The target is thioredoxin from Halobacteria.

Target sequence: MSDSQSDSDLADIRAQKRSELKQKLTEDTEDTEDTGDDTTNNEATTAKTPTDPIHITSADEFNAAVTEHDVVLVDFYADWCGPCQMLEPTVKSLAAETAATVLKVDIDQHQSLAQQYQVRGVPTLLLFNDAETVEQIVGVRDESTLRSLIQQYTQ

Starting binder sequence: YDDLYREFRDFRRDYKRDPGDDRFLEEGERLLRKLRRAIRDARDDPEYYSMFLNMLYYLQRILDAIRRR

All structures and outcomes here come from computed models of the complex and how their interfaces are rated, not from measurement.

The first mutant combines Y5F in the binder's first helix with E47Q and N54S in its third, and is predicted to bind more weakly than the starting design. The mutations remove a hydroxyl, neutralize a charge and shorten a polar side chain. Neither design settles into a reliable position on the target, so no contact can explain the difference.

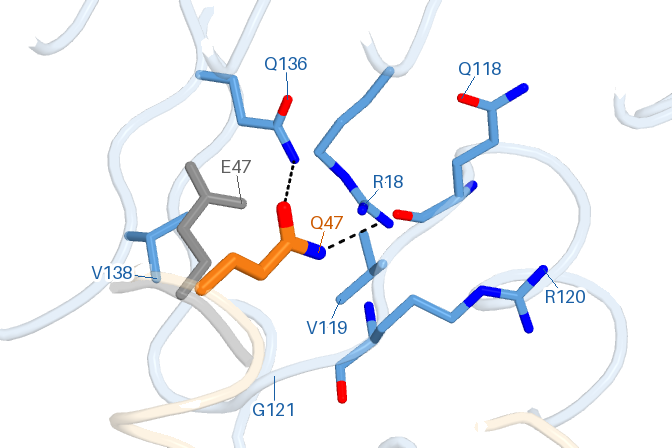
E47Q near target R120, G121 and V138, with the old side chain gray, the new one orange and target residues blue. Here and below, any dashes link polar atoms that lie close in one sampled model; a bond that most other predictions lack is treated as absent in the text.

F8L, in the first helix, is also predicted to bind more weakly. An aromatic ring gives way to a smaller aliphatic group, but with both placements uncertain, the comparison says little about what this position needs.

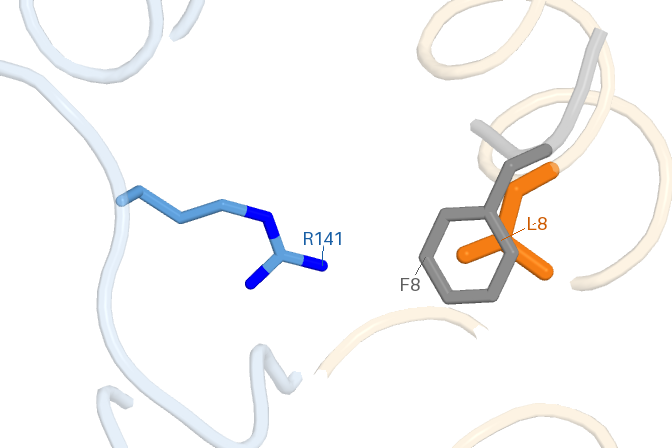
F8L, shown with target R141.

Changing D45E in a binder loop along with N54H and Y58N in the third helix gives weaker predicted binding. The models again offer no dependable arrangement to interpret, and the starting design remains the running best.

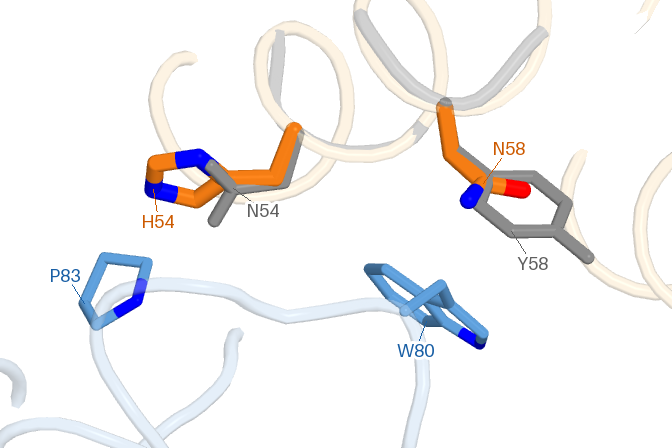
N54H and Y58N, shown with target W80 and P83.

With Y48R, in the third helix, the binder is predicted to bind more tightly, and this mutant becomes the running best. A credible complex now appears, with binder F8, M51, N54 and Y58 gathered around W80 in a target loop. The new arginine lies near target R120, where like charges would ordinarily repel, so its own contact does not explain the gain.

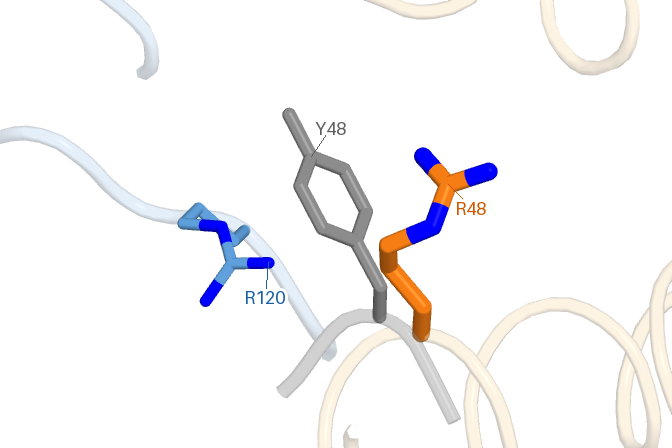
Y48R, shown with target R120.

The pair N54T and Y58F is predicted to bind much more weakly than the running best. Both original side chains rest against target W80, and without them the complex is no longer well defined. Threonine adds a branch near the helix backbone and phenylalanine lacks the tyrosine hydroxyl; either could be responsible.

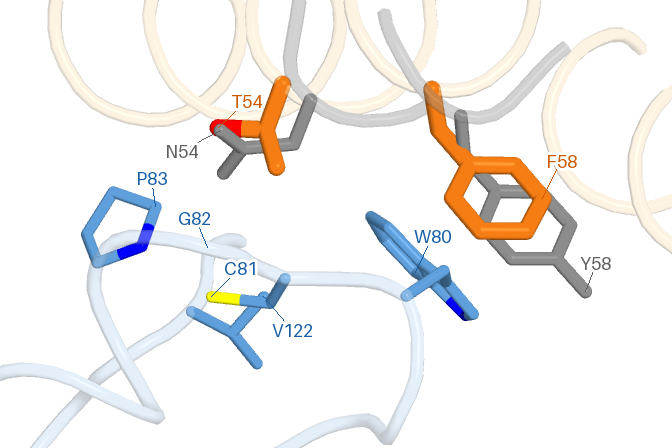
N54T and Y58F, shown with target W80, C81 and P83.

Predicted binding is far weaker for F8Y. The binder's phenylalanine lies against target W80, whereas the tyrosine mutant has no trustworthy placement. The added hydroxyl may crowd the site or be buried without a hydrogen-bonding partner.

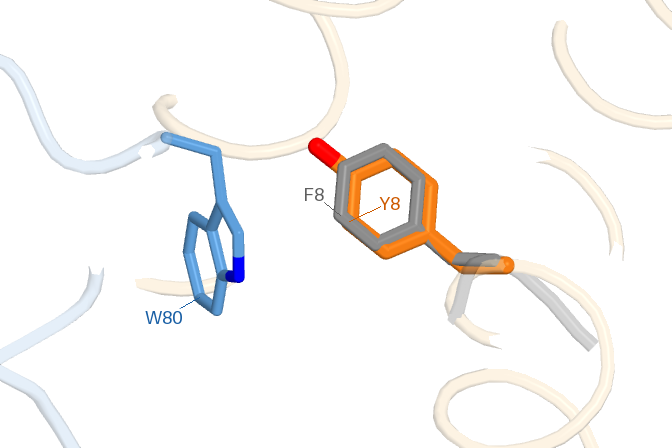
F8Y, shown with target W80.

A mutant carrying E47L and N54I is predicted to bind more weakly. Binder L47 still touches target V138 but gives up the glutamate's packing and salt bridge with R120. Binder I54 reaches beyond target W80 to C81 and P83, while binder Y1 and Y5 lose touch with target Q111. The wider contact at 54 apparently fails to offset the losses, though the two mutations cannot be judged separately.

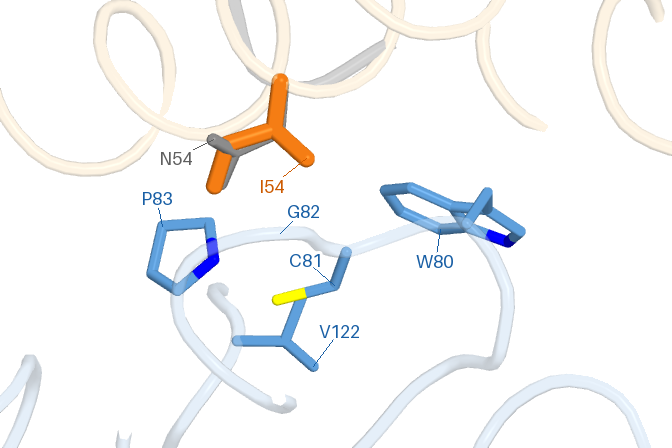
N54I, shown with target W80, C81 and P83.

N54D on its own is predicted to bind more weakly, too. The asparagine's contact with target W80 gives way to an uncertain docking of the whole binder. Aspartate is nearly the same size, which suggests that a negative charge is unwelcome beside this largely nonpolar patch.

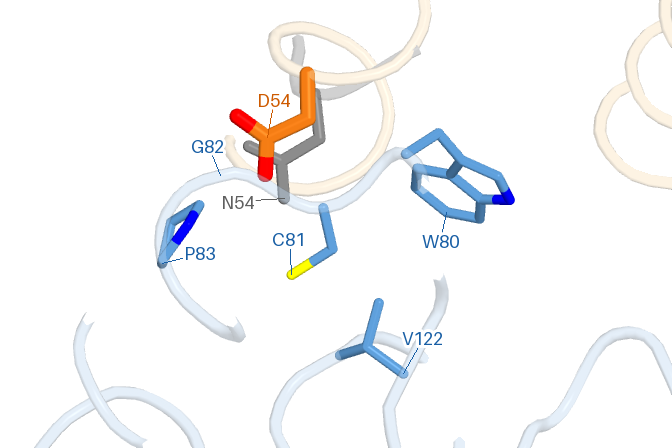
N54D, shown with target W80, C81 and P83.

F8L returns, now in a binder that carries R48, and is predicted to bind much more weakly. The phenylalanine's contact with target W80 is gone, and the models cannot place the mutant with confidence. Since tyrosine also fares badly, position 8 seems to need a flat ring without a polar tip.

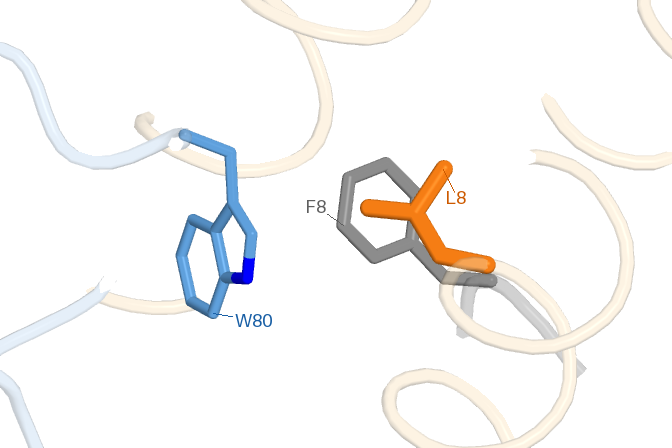
F8L, shown with target W80.

M51F, in the third helix, is predicted to bind much more tightly and is carried forward. Methionine touches target W80 and G121; phenylalanine keeps both and extends to I107 and V122. A rigid nonpolar ring probably fills this hydrophobic hollow better than a flexible chain. Nearby, binder Y5 gains packing and a backbone hydrogen bond with target I107, and binder Y1 shifts from target Q111 to V119.

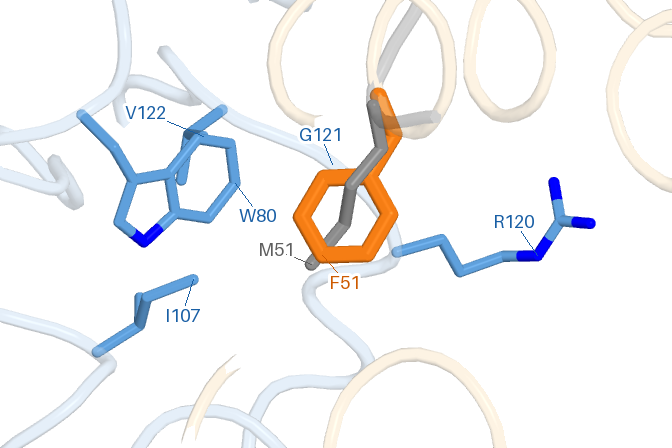
M51F, shown with target W80, I107, G121 and V122.

Together, S50D and I66L give tighter predicted binding, and both join the running best. Neither of these third-helix positions makes lasting contact with the target, before or after. An effect on the binder's own helix is possible, but the contacts leave the gain unexplained.

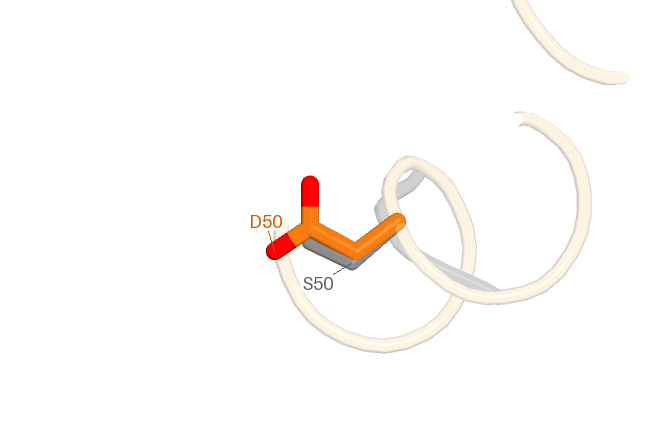
S50D, with no target residue near enough to draw.

The triple mutant R9K, R48T and N54S is predicted to bind far more weakly. In the running best, binder R9 lies against target D108 and hydrogen-bonds to Q111, binder R48 lies along target R120 and hydrogen-bonds to its backbone, and binder N54 touches target W80 and P83. Each replacement is shorter, and no convincing complex remains. Lost reach is a plausible cause, but no single mutation can be blamed.

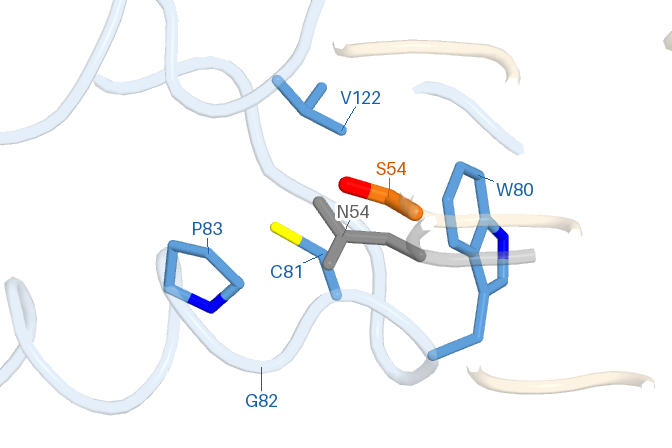
N54S, shown with target W80 and P83.

Enlarging the ring with F51W leads to much weaker predicted binding. Tryptophan still meets target W80, I107 and V122, but not G121. Binder Y5 also loses its packing on target I107, binder R9 its packing on target D108, and binder E47 its hydrogen bond to the target G121 backbone. The indole is probably too bulky, displacing the binder residues around it.

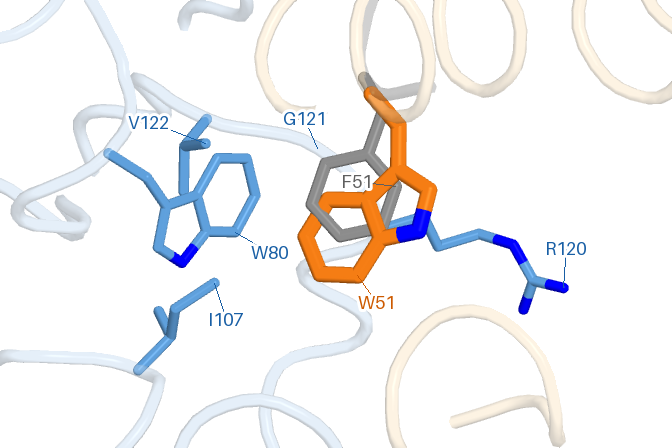
F51W, shown with target W80, I107, G121 and V122.

R12H in the first helix, with E47V and L56V in the third, is predicted to bind more tightly and becomes the running best. Binder H12 stays on target W80 but lacks the arginine's salt bridge to D108. Binder V47 keeps the packing on target R120 and V138, without the salt bridge to R120 or the hydrogen bond to G121. Position 56 has no consistent target contact in either design. These polar links are evidently dispensable in this combination, but the contacts do not reveal which mutation helps.

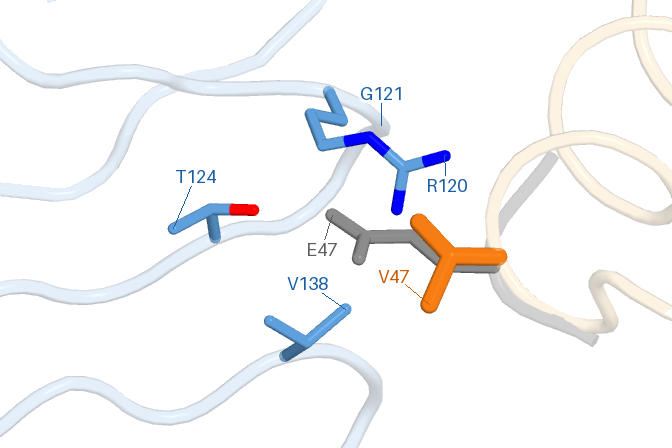
E47V, shown with target R120, G121 and V138.

For F51H, the prediction is much weaker binding. Histidine touches target W80, R120 and G121 but no longer reaches I107 or V122. Binder Y1 loses its hydrogen bond to the target V119 backbone, and binder R48 loses its packing and hydrogen bond with target R120. A smaller, polar ring seems a poor match for the hydrophobic hollow.

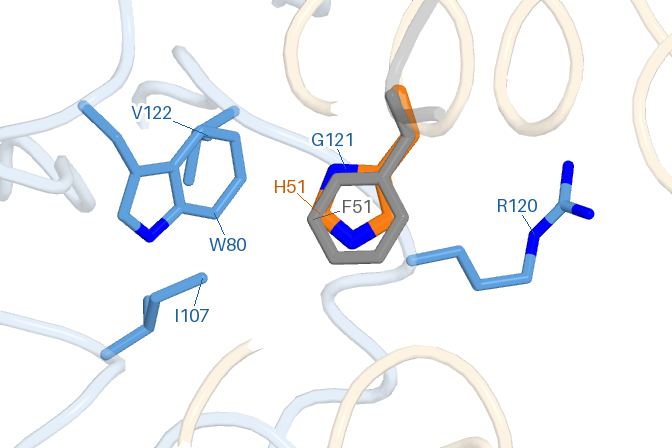
F51H, shown with target W80, I107, R120 and V122.

Y1I, at the binder's N-terminus, is predicted to bind about as tightly as the running best and is not kept. Tyrosine rests on target Q115 and hydrogen-bonds to the V119 backbone, while isoleucine makes no persistent contact. Those interactions therefore appear to contribute little.

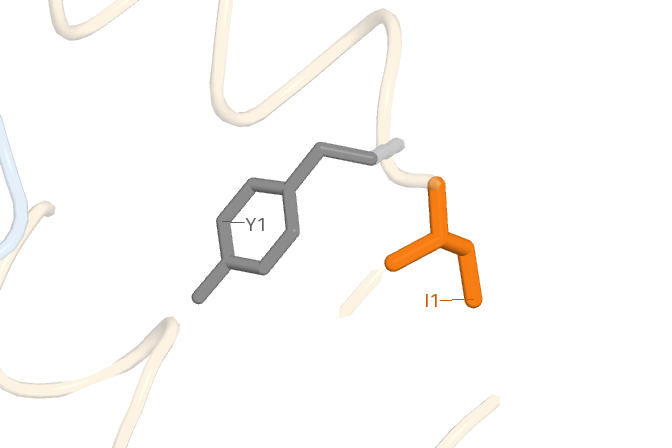
Y1I, with no target residue close enough to appear.

R48K keeps the positive charge but is predicted to bind more weakly. Arginine packs along target R120 and hydrogen-bonds to its backbone, whereas lysine only grazes it. Binder Y1 also loses its bond to target V119, and binder Y5 its packing on target W80 and I107. Arginine's reach and flat, hydrogen-donating guanidinium group likely matter more than charge alone.

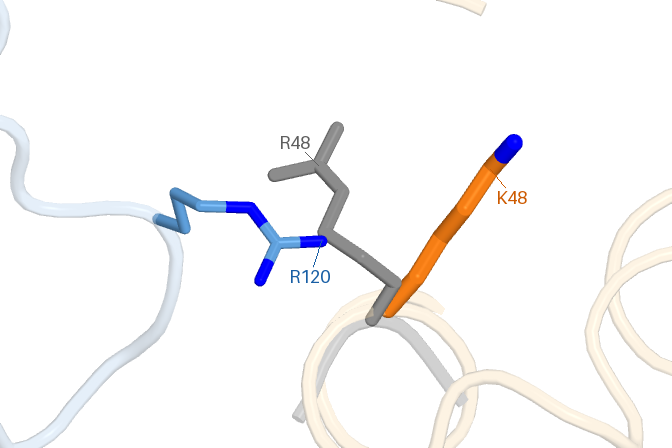
R48K, shown with target R120.

With M55I, in the third helix, predicted binding is weaker. Both side chains touch target W80, but binder Y1 loses its hydrogen bond to target V119 and binder Y5 its packing on target I107. The branched isoleucine may seat the binder a little differently from the flexible methionine.

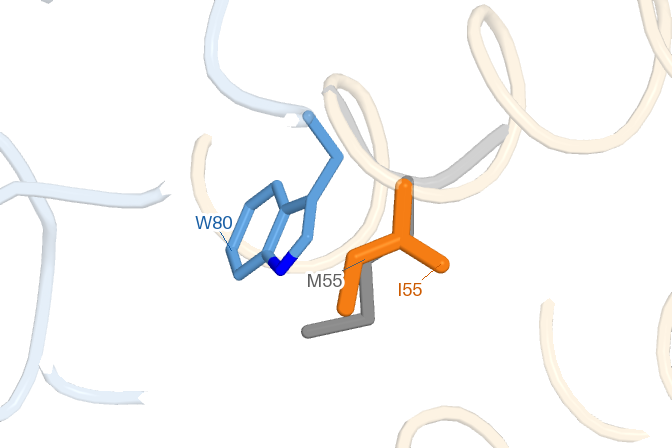
M55I, shown with target W80.

The best design overall carries R12H, E47V, Y48R, S50D, M51F, L56V and I66L. It forms a confidently modelled interface and is predicted to bind much more tightly than the starting design.

Final binder sequence: YDDLYREFRDFHRDYKRDPGDDRFLEEGERLLRKLRRAIRDARDDPVRYDFFLNMVYYLQRILDALRRR

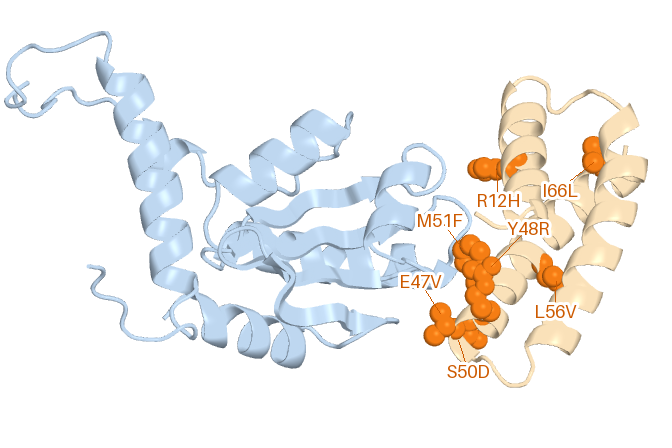
The whole final complex, with the target pale blue, the binder pale orange and side chains that differ from the start as orange spheres.

The predictions favor a binder that surrounds target W80, here with Y5, F8, H12, F51, N54, M55 and Y58. The sharpest preferences are for phenylalanine at binder position 8, against W80, and at 51, where it also reaches target I107, G121 and V122. Flexible methionine is preferred to isoleucine at 55, and neutral asparagine to aspartate at 54. Binder Y58 is worth keeping, though it is never varied alone.

Around that core, the models favor arginine at binder position 48, lying along target R120 and bonding to its backbone, and accept valine at 47 against R120 and V138. Binder Y5 and R9 cover the target's I107, D108 and Q111 patch, while salt bridges join binder K16 to target D79 and binder D45 to target R120; none of these binder residues is tested alone. Position 1 appears tolerant. The predictions argue against leucine or tyrosine at 8, a flexible, bulkier or polar side chain at 51, negative charge at 54, and lysine as a stand-in for arginine at 48.